A binder for this copper chaperone from Chloroflexota faces a patchwork of chemistries: a largely helical site where a phenylalanine and several alanines lie among acidic and basic side chains. It must cover the nonpolar surface without leaving nearby charges stripped of water and unpaired. All structures and effects described here are computed, and none is measured by experiment.

Target: MQKTFTIPTISCNHCLMSIKRELKFVDGVDYIDGHVEAKTVLVSYTSDAALDQARAALAEAGYAPTN

Starting nanobody: QVQLVESGGGSVQAGGSLRLSCAASGNTEKIYRYGWFRQAPGKEREGVAALRTLGGRTYYADSVKGRFTVSLDNAKNTVYLQMNSLKPEDTALYYCAARRRYDGSDYLSPSAYDYWGQGTQVTVSA

The predicted pose of the binder on its target:
Amino acid sequence: MQKTFTIPTISCNHCLMSIKRELKFVDGVDYIDGHVEAKTVLVSYTSDAALDQARAALAEAGYAPTN
Amino acid sequence: QVQLVESGGGSVQAGGSLRLSCAASGNTEKIYRYGWFRQAPGKEREGVAALRTLGGRTYYADSVKGRFTVSLDNAKNTVYLQMNSLKPEDTALYYCAARRRYDGSDYLSPSAYDYWGQGTQVTVSA
Repeated sequence: MQKTFTIPTISCNHCLMSIKRELKFVDGVDYIDGHVEAKTVLVSYTSDAALDQARAALAEAGYAPTN
Repeated sequence: QVQLVESGGGSVQAGGSLRLSCAASGNTEKIYRYGWFRQAPGKEREGVAALRTLGGRTYYADSVKGRFTVSLDNAKNTVYLQMNSLKPEDTALYYCAARRRYDGSDYLSPSAYDYWGQGTQVTVSA
């Protein structure tokens, strides 16, 4: 299953690297790709619970998705 | 898996300082958080301080805020608790704890942690 997060606080490639590192600590979620100008990150996930954990981890890190 | 060994406990008079160390070994590359806990005789184990390994954010119990500082040396895989302005109420067995995966739990909750050290005694006399 795949999800495109919109994350308004992305401003540079360093933000994408930080997001990628955060998601490594979330079971059932993998970083696929990110786009600075679009302010988006594509992830794969194994369950709705895993996706919810990814949102929470990103929000805690300052990268709260709008969706 | 992960082994945690605390050191630096001892006896001090009120107003004194101690620095506790917690050396982590084993499969440490995925540790998401470290916590310090304490347990006085007849009381429940309580969270004292915690540290998020990414970004270095720290969390403190209200009773120790401004007096205790948690820090991490990634090169040594060692977590420190600097305890200043110690009070008799700080007397307890102090534990280091760790968790490898994000789970959204309270950083100061004992149930949030999978790995525990054996503890180091801190005694503060009046």

Residues are numbered sequentially along each chain, not by an antibody scheme. In the starting model, binder Y32 in CDR1 rests on target F25. In CDR2, R52 forms salt bridges with target E22 and E60, while L54 lies against R21, E22 and F25. CDR3 presents R101, Y102 and Y107 to a stretch of target running from D27 across F25 to E60. This design is the current lead until a mutant outranks it.

The E29D mutant is predicted to bind neither more strongly nor more weakly than the current lead. Binder position 29, in CDR1, has no lasting contact with the target as either acid, so shortening it plausibly costs nothing. The edit is not kept.

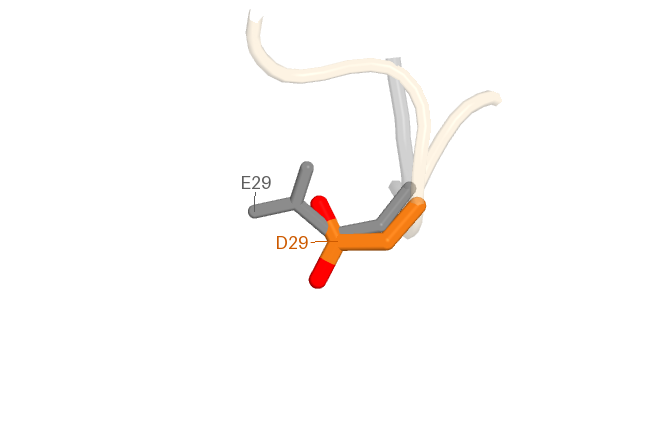
Binder edit E29D has no target residue near enough to draw; in the close-ups, old side chains are gray, new ones orange and target residues blue. These views use one predicted model apiece and draw its polar contacts as dashes; some don't hold up in repeat predictions, and the text doesn't count them.

For the Y32F/Y107F mutant, we would expect weaker binding than the current lead's. Each edit removes a hydroxyl, from the ring on target F25 and from the ring hydrogen-bonded to target E60. The mutant cannot be placed reliably on the target. Losing the bond to E60 is a plausible cause, though the edits are not separated, and both are dropped.

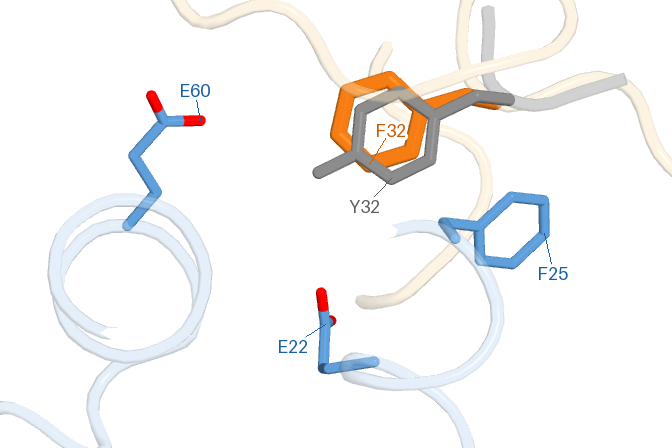
Binder edit Y32F with target E22, F25 and E60.

The K30D/Y32W/Y107R mutant is computed to lose affinity. It reverses a charge at the edge of target F25, enlarges the ring resting on F25, and replaces the tyrosine against target E60. Arginine could in principle pair with E60, but no dependable bound structure emerges to assign blame, and the edits are discarded.

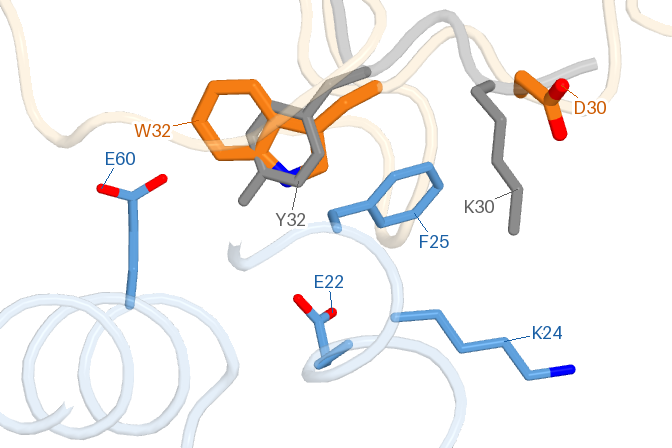
Binder edits Y32W and K30D with target E22, K24, F25 and E60.

When L54R is applied, the predicted hold on the target weakens. Binder L54 nestles against target R21, E22 and F25, whereas the arginine mutant has no well-defined binding mode. This spot probably suits a compact nonpolar group better than a long cation beside R21, so leucine stays.

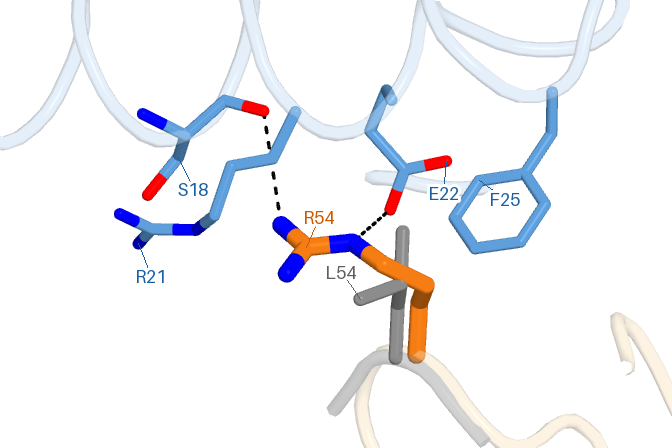
Binder edit L54R with target S18, R21, E22 and F25.

R57Y yields a binder expected to grip the target about as firmly as the current lead. In CDR2, R57 hydrogen-bonds to the backbone of target E60; tyrosine instead bonds to the backbone of A61 and leans on that residue. The exchange appears even and is not adopted.

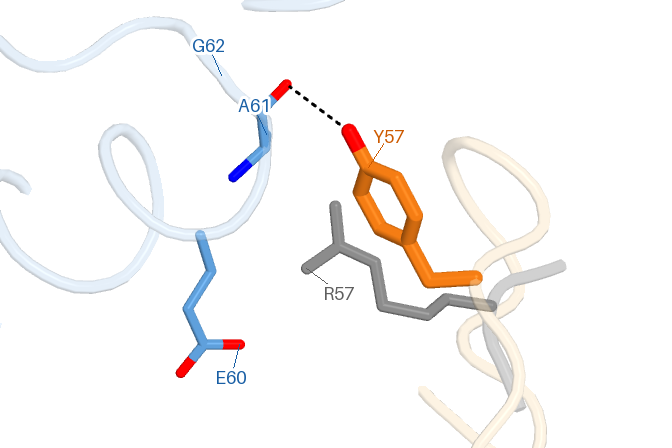
Binder edit R57Y with target E60, A61 and G62.

The Y59R/Y102H mutant is modelled as a weaker binder than the current lead. Binder Y59, in CDR2, only grazes target E60, but Y102 spreads over F25, Q53, A56 and A57 and makes a backbone-to-backbone hydrogen bond with F25. The mutant's placement is uncertain. A smaller, more polar ring may cover this patch poorly, although Y59R could contribute. Neither edit is retained.

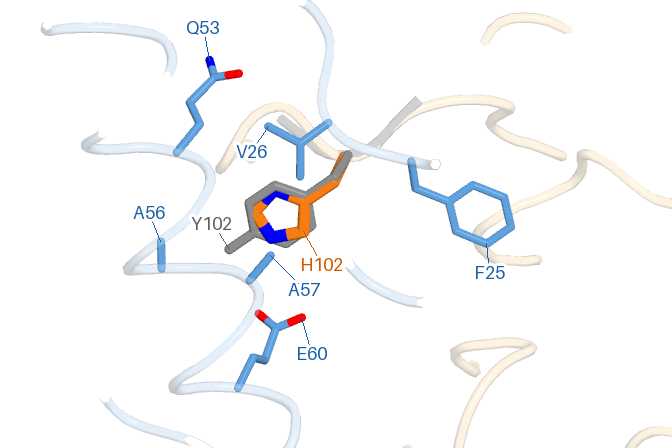
Binder edit Y102H with target F25, V26, Q53, A56, A57 and E60.

For Y32F/R33K/R100T, we would expect stronger binding, and this mutant becomes the current lead. Binder F32 rests on target F25 as the tyrosine did, position 33 stays clear of the target, and position 100 still just brushes F25. These contacts do not explain the gain. Phenylalanine is evidently acceptable at 32 in this setting, which casts more suspicion on Y107F in the earlier pair.

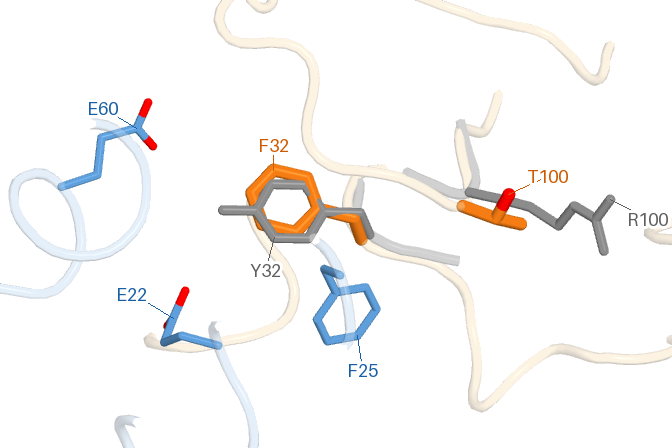
Binder edits Y32F and R100T with target E22, F25 and E60.

The L54G/Y102I mutant suffers a large predicted loss of affinity and is set aside. Glycine removes the side chain lying against target R21, E22 and F25. Isoleucine replaces a ring that spans F25, Q53, A56 and A57 and, in the current lead, also hydrogen-bonds to E60. No reliable complex results, presumably because so much fitted surface disappears at once; each edit's share is unknown.

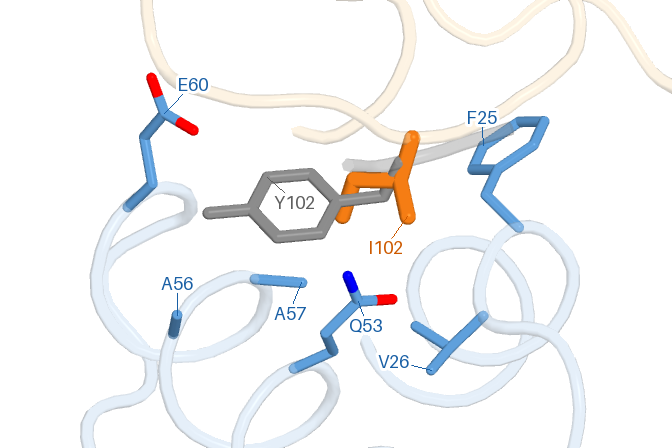
Binder edit Y102I with target F25, V26, Q53, A56, A57 and E60.

With R101H, binding should weaken. Binder R101 lies along target F25 and D27, forms a salt bridge with D27 and hydrogen-bonds to the backbone of K24. Histidine still touches and hydrogen-bonds to D27 but gives up the rest, and the backbone bond from binder D103 to target Q53 also disappears. Histidine is probably too short and too seldom charged for this role, so arginine remains.

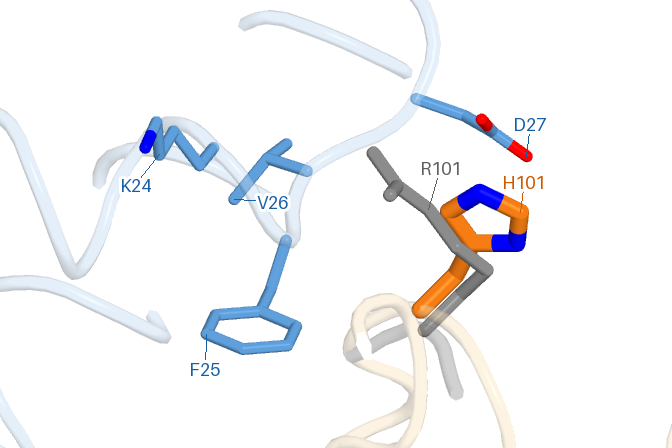
Binder edit R101H with target K24, F25, V26 and D27.

T53V yields a binder predicted to grip more firmly, and it takes over as the current lead. Neither threonine nor valine at this CDR2 position makes a persistent target contact, but neighbouring R52 gains a hydrogen bond to the backbone of target A57. Replacing a hydroxyl with a methyl may therefore act indirectly, by adjusting how the loop sits.

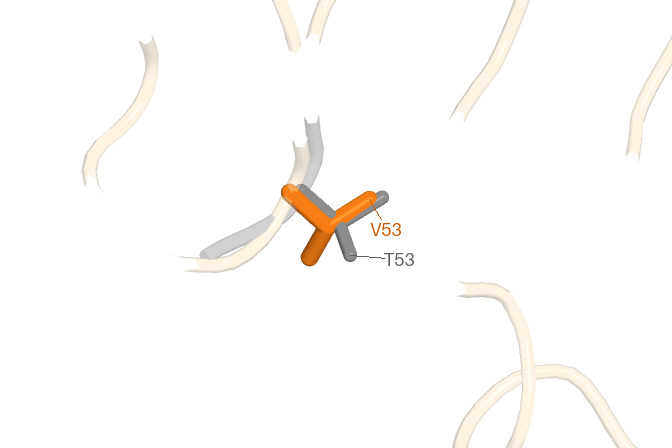
Binder edit T53V, with no target residue close enough to draw.

The D103T/S105L mutant is computed to be a stronger binder than the current lead, and both CDR3 edits are carried forward. Position 103 loses its backbone hydrogen bond to target Q53, leaving only a light touch, and Y102 no longer packs against F25. However, L105 reaches target E60, which serine did not. Added packing, or removal of an acid facing a site with several acids, may outweigh the losses.

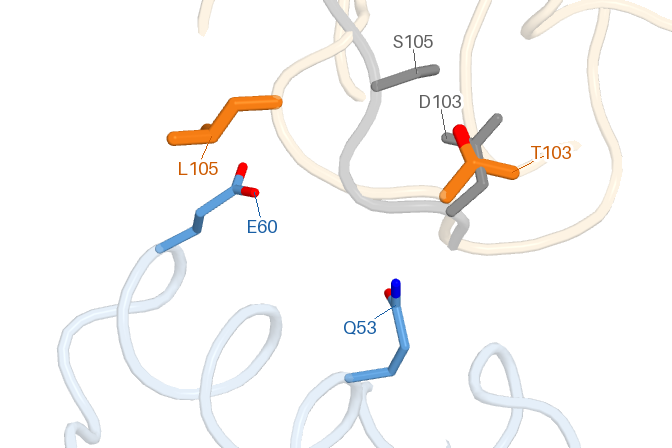
Binder edits D103T and S105L with target Q53 and E60.

For E29D, revisited in this new background, we would expect binding on par with the current lead's. Either acid only skims target F25, consistent with a peripheral position, and glutamate stays.

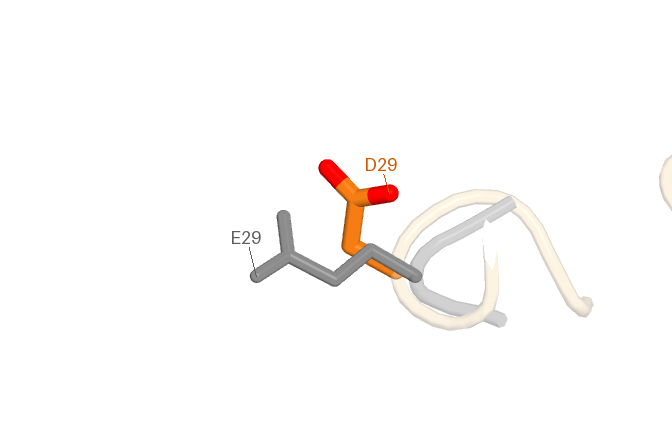
Binder edit E29D, again with no target residue within drawing range.

The G55T/A112G mutant roughly keeps its predicted affinity. In CDR2, T55 adds a contact with target A61 that glycine lacked, while position 112 in CDR3 stays off the target. Binder T103 gains a backbone hydrogen bond to target Q53, but L105 slips off E60. Gains and losses may cancel, and the current lead stands.

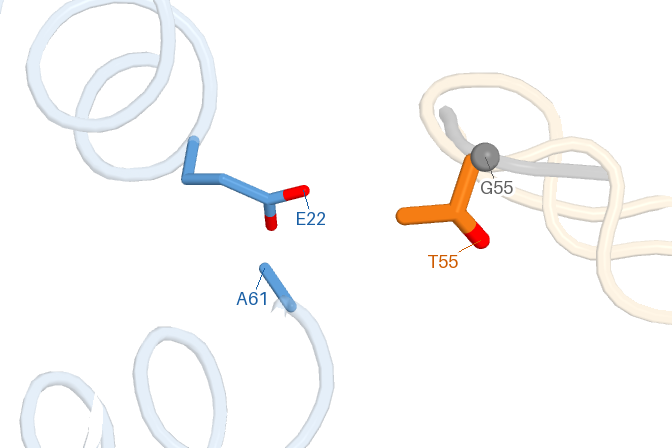
Binder edit G55T with target E22 and A61.

When E29D and R101K are applied together, binding should persist about unchanged. Position 29 remains marginal, and lysine reproduces the arginine's contacts with target F25, D27 and the K24 backbone, including the salt bridge. Set beside the histidine result, this suggests that reach and positive charge matter more at 101 than the guanidinium group itself. The edits are not kept.

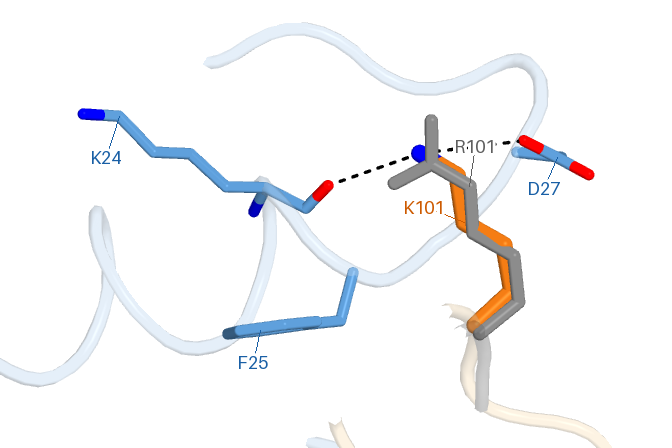
Binder edit R101K with target K24, F25 and D27.

G55T/R57T yields a binder modelled to grip more firmly, and it becomes the current lead. Binder T55 again sits against target A61. R57, by now only grazing target E60, gives way to a threonine with no stable contact, and binder Y59 gains a hydrogen bond to E60. Since G55T brought no net gain alongside A112G, the shorter side chain at 57 may help by making room for Y59, but neither edit is tested alone.

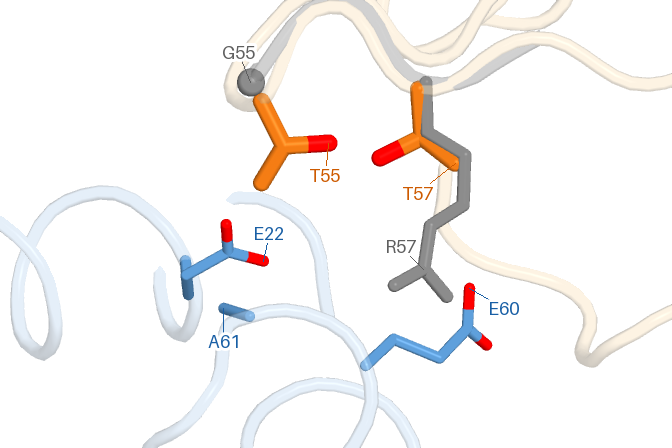
Binder edits G55T and R57T with target E22, E60 and A61.

The K30A/F32Y/G104M mutant is predicted to bind more weakly than the current lead. Binder positions 30 and 32 meet target F25 much as before. In CDR3, M104 packs against target Q53 and A56, where glycine only brushed Q53 and E60. Binder R52 gains packing on E60, but Y59 loses its hydrogen bond to that residue and L105 its contact. The added bulk may disturb the arrangement around E60, though no single edit can be blamed, and all are dropped.

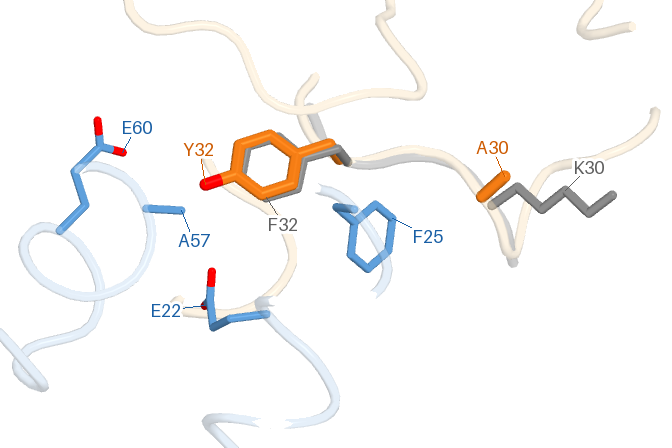
Binder edits F32Y and K30A with target E22, F25, A57 and E60.

The best design overall carries Y32F, R33K, T53V, G55T, R57T, R100T, D103T and S105L. Its interface is modelled with confidence, and its predicted binding is far stronger than the starting nanobody's.

Final nanobody: QVQLVESGGGSVQAGGSLRLSCAASGNTEKIFKYGWFRQAPGKEREGVAALRVLTGTTYYADSVKGRFTVSLDNAKNTVYLQMNSLKPEDTALYYCAARTRYTGLDYLSPSAYDYWGQGTQVTVSA

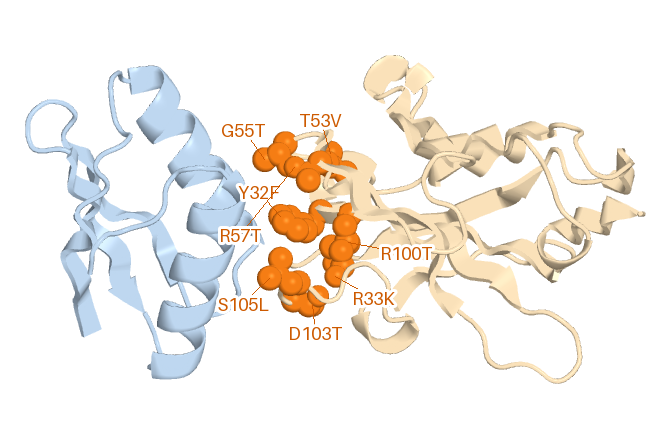
The whole final complex, with the target pale blue, the binder pale orange and side chains that differ from the start as orange spheres.

The predictions favor a binder that covers target F25 while pairing the surrounding acids. F25 is met by an aromatic ring at binder position 32, a leucine at 54 and a long cation at 101, either arginine or lysine, which also reaches D27 and the K24 backbone. Binder Y102 bonds to the F25 backbone and covers Q53, A56 and A57. Target E60 draws a salt bridge from R52, which also serves E22, hydrogen bonds from tyrosines at 59, 102 and 107, and packing from L105. In CDR2, the models prefer valine at 53 and, as a pair, threonines at 55 and 57, while binder position 29 accepts either acid.

The clearest things to avoid are arginine at 54 and histidine at 101. With less certainty, because these edits come only in combinations, the predictions also disfavor glycine at 54, replacing the tyrosines at 102 or 107, and bulk at 104 that may unsettle the contacts around target E60.